The starting design is a 115-residue nanobody that has no settled position on its target, a DUF1828 domain-containing protein. All structures and binding outcomes here are computed, and none has been checked by experiment.

Target sequence: MNFSKATITGMNGKQFTEYLTPFKDDVGDNVTFVYDTDIKAYTDDAYCMFELTNAGISDDYQHRIMQKVADKYGCKFSDDELLSNESTALLQAMLAVYAWIKLKEME

Starting nanobody: QVQLQESGGGLVQPGGSLRLSCAASGSLFSYRPNGWYRQPPGKQREWVATIFLSGRPVYADSVKGRFAISRDNAKNTVYLQMNDLKPEDTAVYYCNAKSYYDDSWGQGTQVTVSS

Residues are numbered sequentially along each chain, without an antibody numbering scheme. Each step makes one or two mutations in the parent sequence, meaning the best binder so far, and is compared with it.

Does R32->H, in the binder's CDR1, weaken the interaction with the target? Yes, it is predicted to. Histidine is shorter than arginine and mostly uncharged, but neither version has a reliable pose, so no particular contact can be blamed. The parent sequence stays.

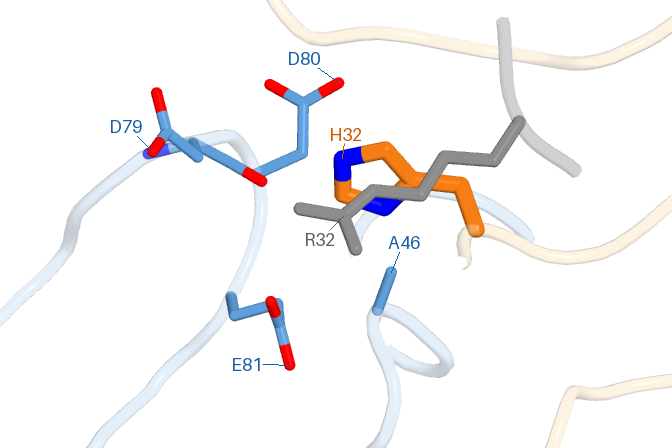
R32->H near target A46, D79, D80 and E81, with the old side chain in gray, the new one in orange and target residues in blue. Each close-up shows one of several predicted models, with close polar atoms joined by dashes; a bond that most other predictions lack is treated as absent in the text.

Does F29->L, also in CDR1, cost us anything in binding? Yes, some predicted binding is lost, and the mutation is dropped. A smaller greasy side chain replaces an aromatic ring. With the binder's placement still uncertain, the contacts offer no explanation.

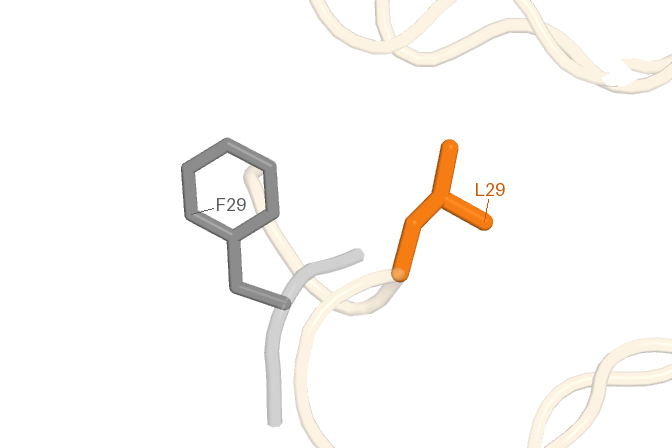
F29->L, with the old binder laid onto the new pose and no target residue close enough to draw.

Were the binder to carry S54->Y in CDR2, how would it fare? Likely on par with the parent sequence. Tyrosine keeps a hydroxyl and adds a large ring, yet the binder still finds no definite position. Serine stays.

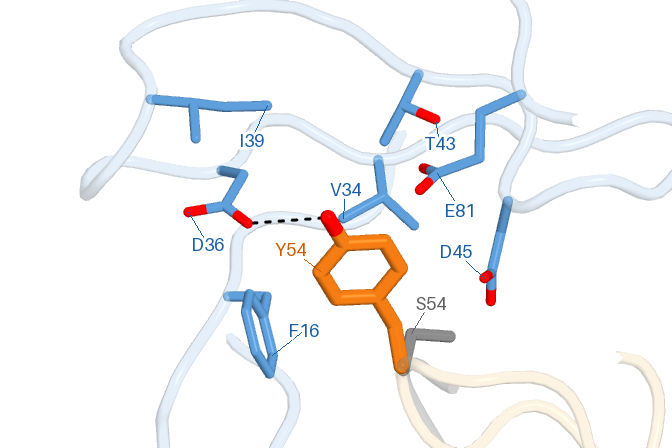
S54->Y with target F16, V34, D36, I39, T43, D45 and E81.

R56->Y in CDR2: keep or toss? Toss, since predicted binding worsens. The mutation removes a positive charge from a binder facing an acid-rich target, which may matter, though neither pose is trustworthy enough to show it.

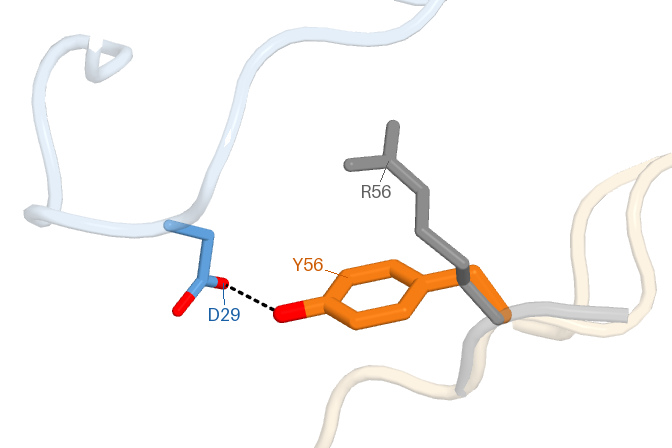
R56->Y near target D29, with the old binder laid onto the new pose.

Suppose R56->H in CDR2 and K98->Y in CDR3 are introduced together. What happens to binding? It probably weakens, and the pair is discarded. Two positive side chains give way to rings, the pose remains unresolved, and the loss cannot be assigned to either mutation.

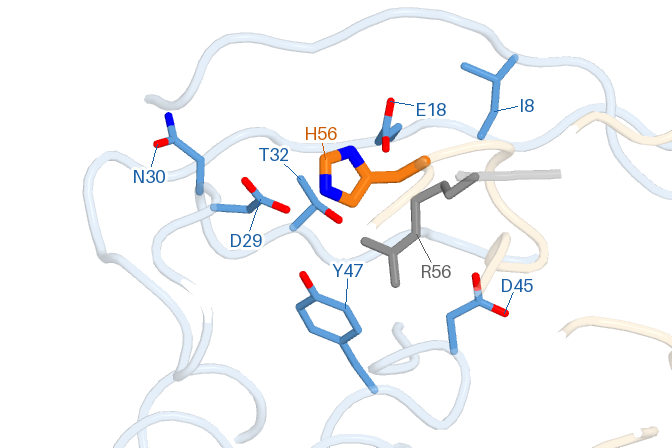
R56->H with target I8, E18, D29, N30, T32, D45 and Y47.

Does P33->F, in CDR1, hurt binding? No, it is predicted to help greatly. The binder now takes up a well-defined pose, with the new ring resting against M49 and F50 on a target helix. Proline offers little reach, whereas phenylalanine can cover these hydrophobic side chains and plausibly gives the binder an anchor. Replacing proline also frees the loop's backbone, which may contribute. This becomes the parent sequence.

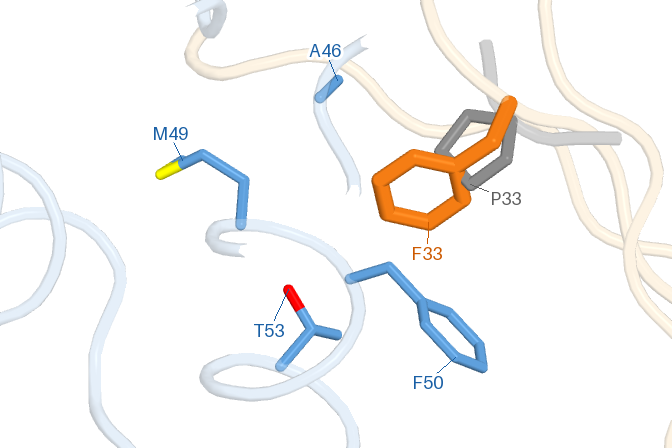
P33->F with target A46, M49, F50 and T53.

Does V58->K, in CDR2, weaken the interaction? No, the modelled interaction tightens. Valine lies against target Y47 and F50. Lysine preserves that packing and extends its charged tip to form salt bridges with D25 and D29 in a target loop. The position seems to suit a side chain with a greasy stem and a positive end.

Elsewhere, binder R56 gains a hydrogen bond to target Y47, while binder S54 loses a backbone hydrogen bond with target G10 and binder K98 leaves target T53. The mutation is carried forward.

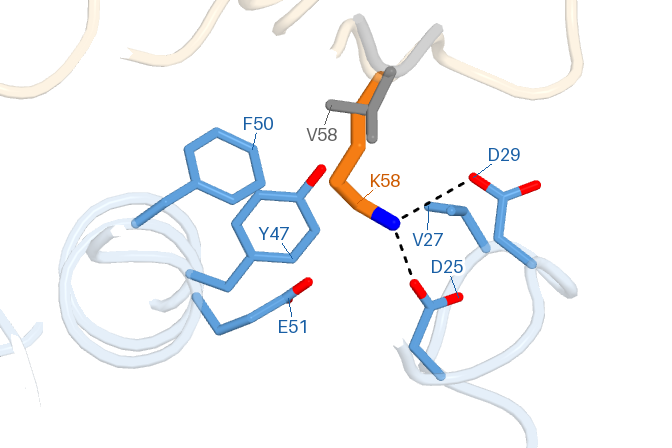
V58->K with target D25, V27, D29, Y47, F50 and E51.

Does R56->S cost us anything? Yes, the predicted loss is large. This CDR2 arginine packs against target I8, E18, V34 and Y47, forms salt bridges with E18 and D45, and hydrogen-bonds to T32 and Y47. Serine manages only a hydrogen bond to E18.

New hydrogen bonds from binder Y37 to target N54 and from binder S54 to target G10 do not compensate. Arginine's combination of length, charge and hydrogen-bond donors appears to be what this site needs, in keeping with the earlier losses involving tyrosine and histidine here. R56 stays.

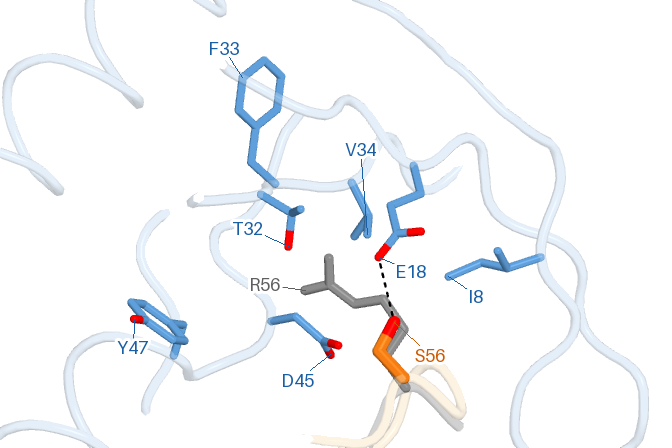
R56->S with target I8, E18, T32, F33, V34, D45 and Y47.

Were the binder to carry F29->L in CDR1 and Y100->E in CDR3, how would it fare? Likely about as well as the parent sequence. Leucine still touches target M11 but gives up phenylalanine's contact with N12. Glutamate loses tyrosine's packing on target H63 and puts a negative charge near target D79, while the backbone hydrogen bond to D80 survives. These changes look unfavorable, so the even result suggests that both side chains are peripheral. Neither mutation is adopted.

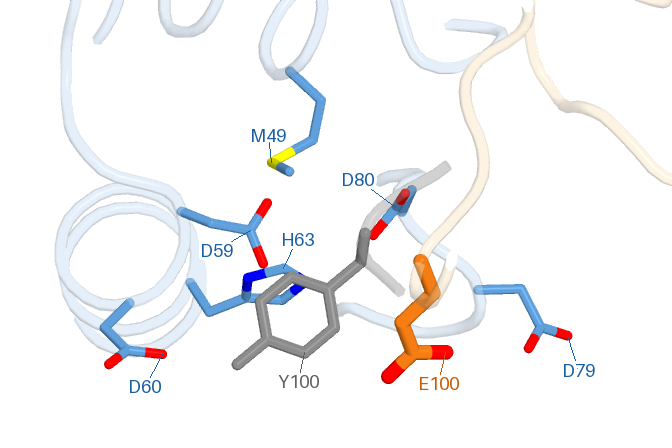
Y100->E with target M49, D59, D60, H63, D79 and D80.

L53->G in CDR2 together with K98->Y in CDR3: keep or toss? Keep, since predicted binding improves. At binder position 53, leucine's packing on target M11 gives way to a glancing contact between glycine and target D45. At position 98, a salt bridge with target D59 is traded for packing on M49 and a hydrogen bond to Q62. Binder F29 also loses touch with target N12.

Tyrosine may extend the cover over the hydrophobic patch beside binder F33, and glycine may let CDR2 settle more easily. Neither mutation is tested alone, so the credit belongs to the pair, and both enter the parent sequence.

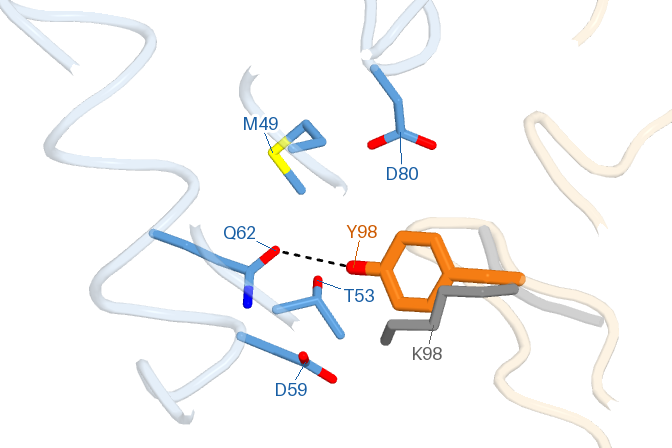
K98->Y with target M49, T53, D59, Q62 and D80.

Suppose F29->S is introduced. What happens to binding? Probably little changes. In this parent sequence the CDR1 phenylalanine makes no lasting contact with the target, and neither does serine, which may explain why so different a side chain is tolerated. Binder K58 loses a salt bridge it had acquired with target E51, at no evident cost. F29 is retained.

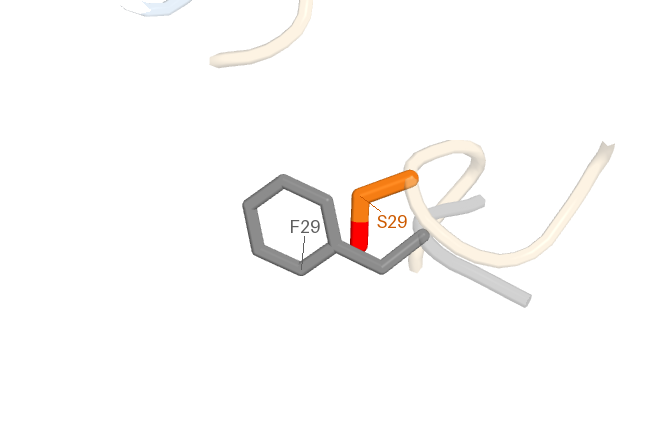
F29->S, with no target residue close enough to draw.

Does P57->T, in CDR2, hurt binding? No, predicted binding is essentially unchanged. Both side chains only graze target Y47. Binder R32 and R56 gain hydrogen bonds to the target backbone at D79 and D44 respectively, and binder F29 regains target N12, but these additions bring no net benefit. Proline stays.

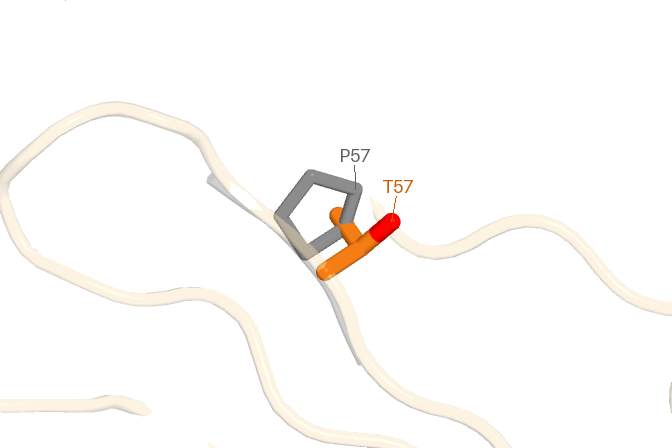
P57->T, with no target residue near enough to be shown.

Does P57->V weaken the interaction? No, it is essentially unaffected in the prediction. Valine also just brushes target Y47. Next door, binder R56 exchanges its salt bridge with target E18 for hydrogen bonds to the backbone of T32 and D44, and binder F29 again reaches target N12. Position 57 seems to matter little despite lying between two heavily engaged residues, and it is left as proline.

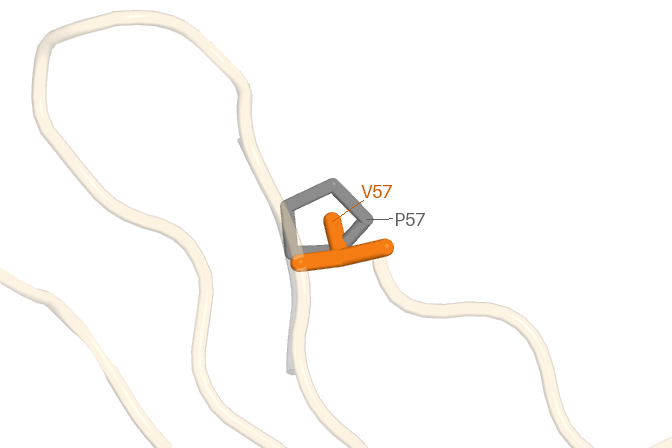
P57->V, with no target residue within drawing range.

Does F33->Y cost us anything? No, computed binding holds. The tyrosine in CDR1 still packs against target F50, though it loses M49. Meanwhile, binder Y100 picks up packing on target D59 and a hydrogen bond to D60. An aromatic ring against target F50 appears to be the important feature, with the hydroxyl tolerated but unrewarded. Phenylalanine remains.

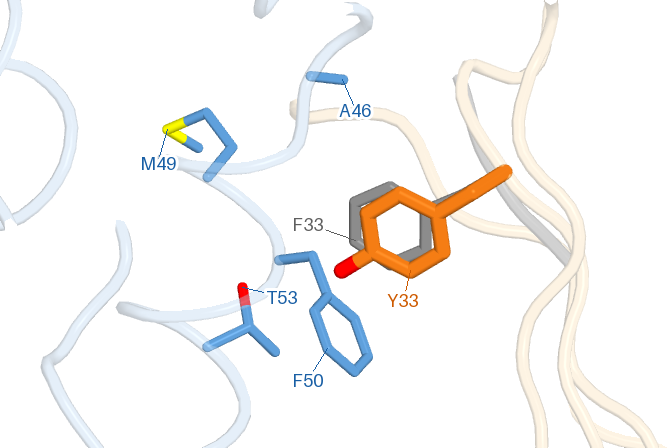
F33->Y with target A46, M49, F50 and T53.

Were the binder to carry Y100->R, how would it fare? Likely level with the parent sequence. Like tyrosine, this CDR3 arginine rests on target H63 and keeps the backbone hydrogen bond to D80, but it forms no salt bridge with the nearby acids. Binder Y98 shifts its hydrogen bond from target Q62 to D59, and binder R32 gains one to the backbone of target D79. Extra positive charge is apparently not enough without a partner, and the mutation is not taken.

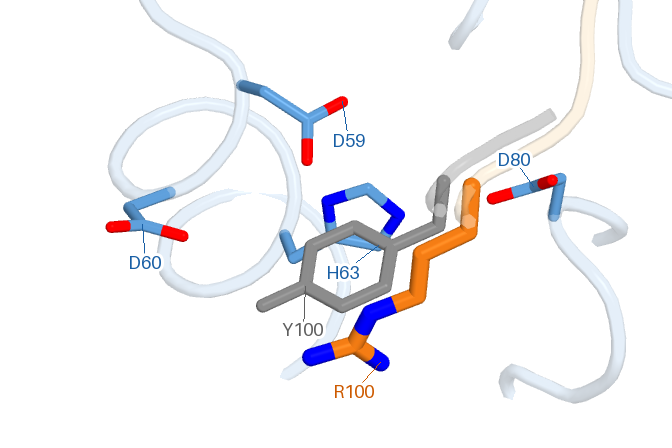
Y100->R with target D59, D60, H63 and D80.

Y100->F: keep or toss? Either would do, as predicted binding is unaffected, so tyrosine stays. Phenylalanine preserves the packing on target H63 and the backbone bond to D80, suggesting that the hydroxyl is dispensable. Binder D103 comes close to the like-charged target D59 without a noticeable penalty.

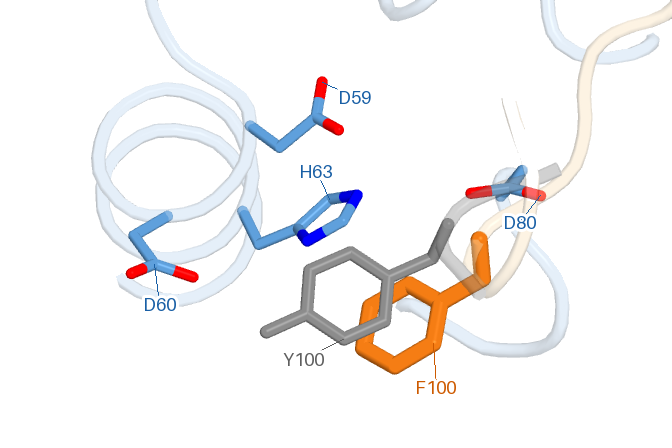
Y100->F with target D59, D60, H63 and D80.

Suppose R32->S in CDR1 and S54->T in CDR2 are introduced together. What happens to binding? There is probably little change. Binder R32 packs against target A46, D79 and D80 and forms a salt bridge with E81, while serine only touches and hydrogen-bonds to D80. Threonine at position 54 retains serine's contact with target F16 and both its backbone and side-chain hydrogen bonds to D45, and adds packing on D45.

Elsewhere, binder R56 loses target Y47 and binder K58 loses target E51, while binder Y37, F52 and K64 gain contacts with target N54, D45 and V27 respectively. Gains and losses may cancel, so neither mutation is shown to be neutral alone. The parent sequence stands.

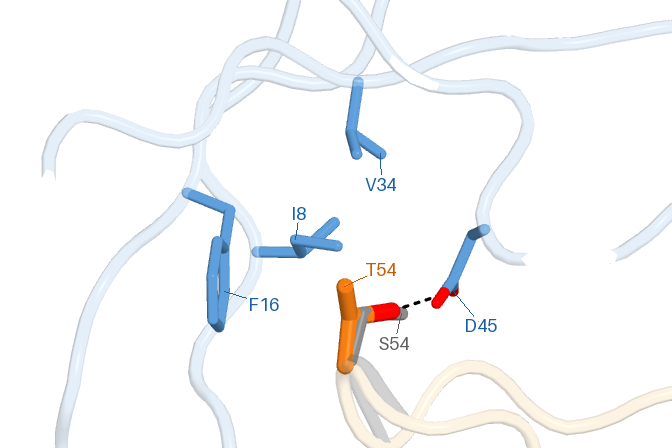
S54->T with target I8, F16, V34 and D45.

Does F52->L, in CDR2, hurt binding? Yes, it is predicted to. Phenylalanine spans target A46, Y47 and F50, whereas leucine reaches only Y47. Binder R56 also loses its salt bridge with target E18 and its hydrogen bond to Y47, and binder R32 slips off target D79. New hydrogen bonds involving binder G53 and R56 do not make up the difference. The broad, flat ring probably fills this spot better than a branched side chain, and it is retained.

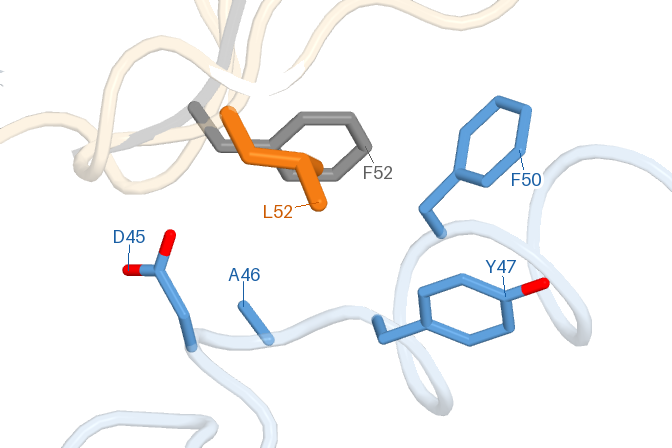
F52->L with target D45, A46, Y47 and F50.

Do S54->G in CDR2 and Y100->R in CDR3 weaken the interaction? Yes, the prediction is far weaker, and the pair is rejected. Glycine keeps the backbone hydrogen bond to target D45 but loses serine's side-chain bond to it and the packing on F16. Arginine again preserves the contacts with target H63 and D80, and binder Y98 again switches from target Q62 to D59. Binder R32 leaves target A46, and binder I51 meets target M11.

Because Y100->R alone makes little difference to this same parent sequence, S54->G is the likely cause. Losing the hydroxyl may release D45, and a second glycine beside binder G53 may leave the loop too flexible.

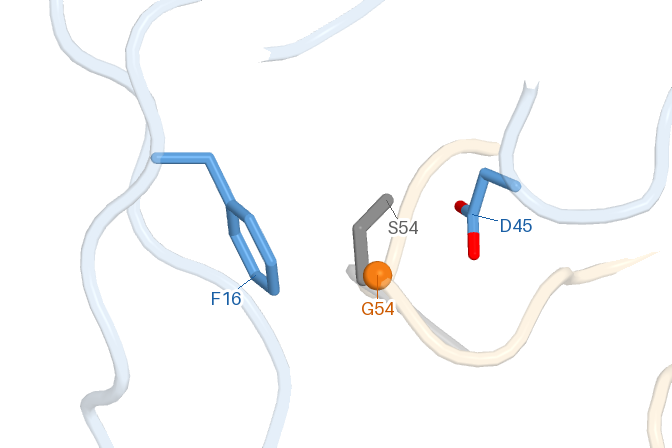
S54->G with target F16 and D45.

The best design overall carries P33->F, L53->G, V58->K and K98->Y. It has a confidently modelled interface and is predicted to bind far better than the starting nanobody.

Final sequence: QVQLQESGGGLVQPGGSLRLSCAASGSLFSYRFNGWYRQPPGKQREWVATIFGSGRPKYADSVKGRFAISRDNAKNTVYLQMNDLKPEDTAVYYCNAYSYYDDSWGQGTQVTVSS

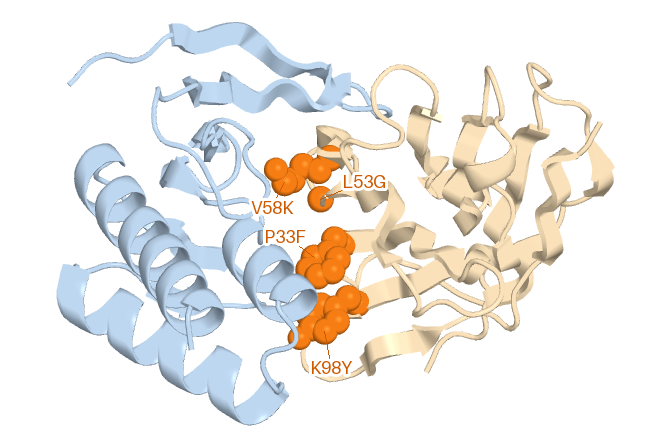
The whole final complex, with the target in pale blue, the binder in pale orange and the side chains that differ from the start as orange spheres.

The predictions favor a binder that covers the target's helical patch of Y47, M49 and F50 with aromatic rings. That means phenylalanine or tyrosine at binder position 33 and phenylalanine at 52, supported by framework W47 and CDR2 T50 against target F50. Tyrosine at binder position 98 adds cover over target M49, though its benefit is seen only together with glycine at 53.

Around this patch, the predictions favor long, positive side chains that both pack and reach acids: binder R56 toward target E18 and D45, and binder K58 toward target D25, D29 and E51. Binder position 54 appears best served by a small hydroxyl-bearing residue that bonds to target D45 and touches F16. Once the pose is established, binder positions 29, 57 and 100 tolerate varied side chains with no predicted gain. The changes to avoid are replacing the arginine at 56, removing the aromatic ring at 33 or 52, and cutting position 54 down to glycine.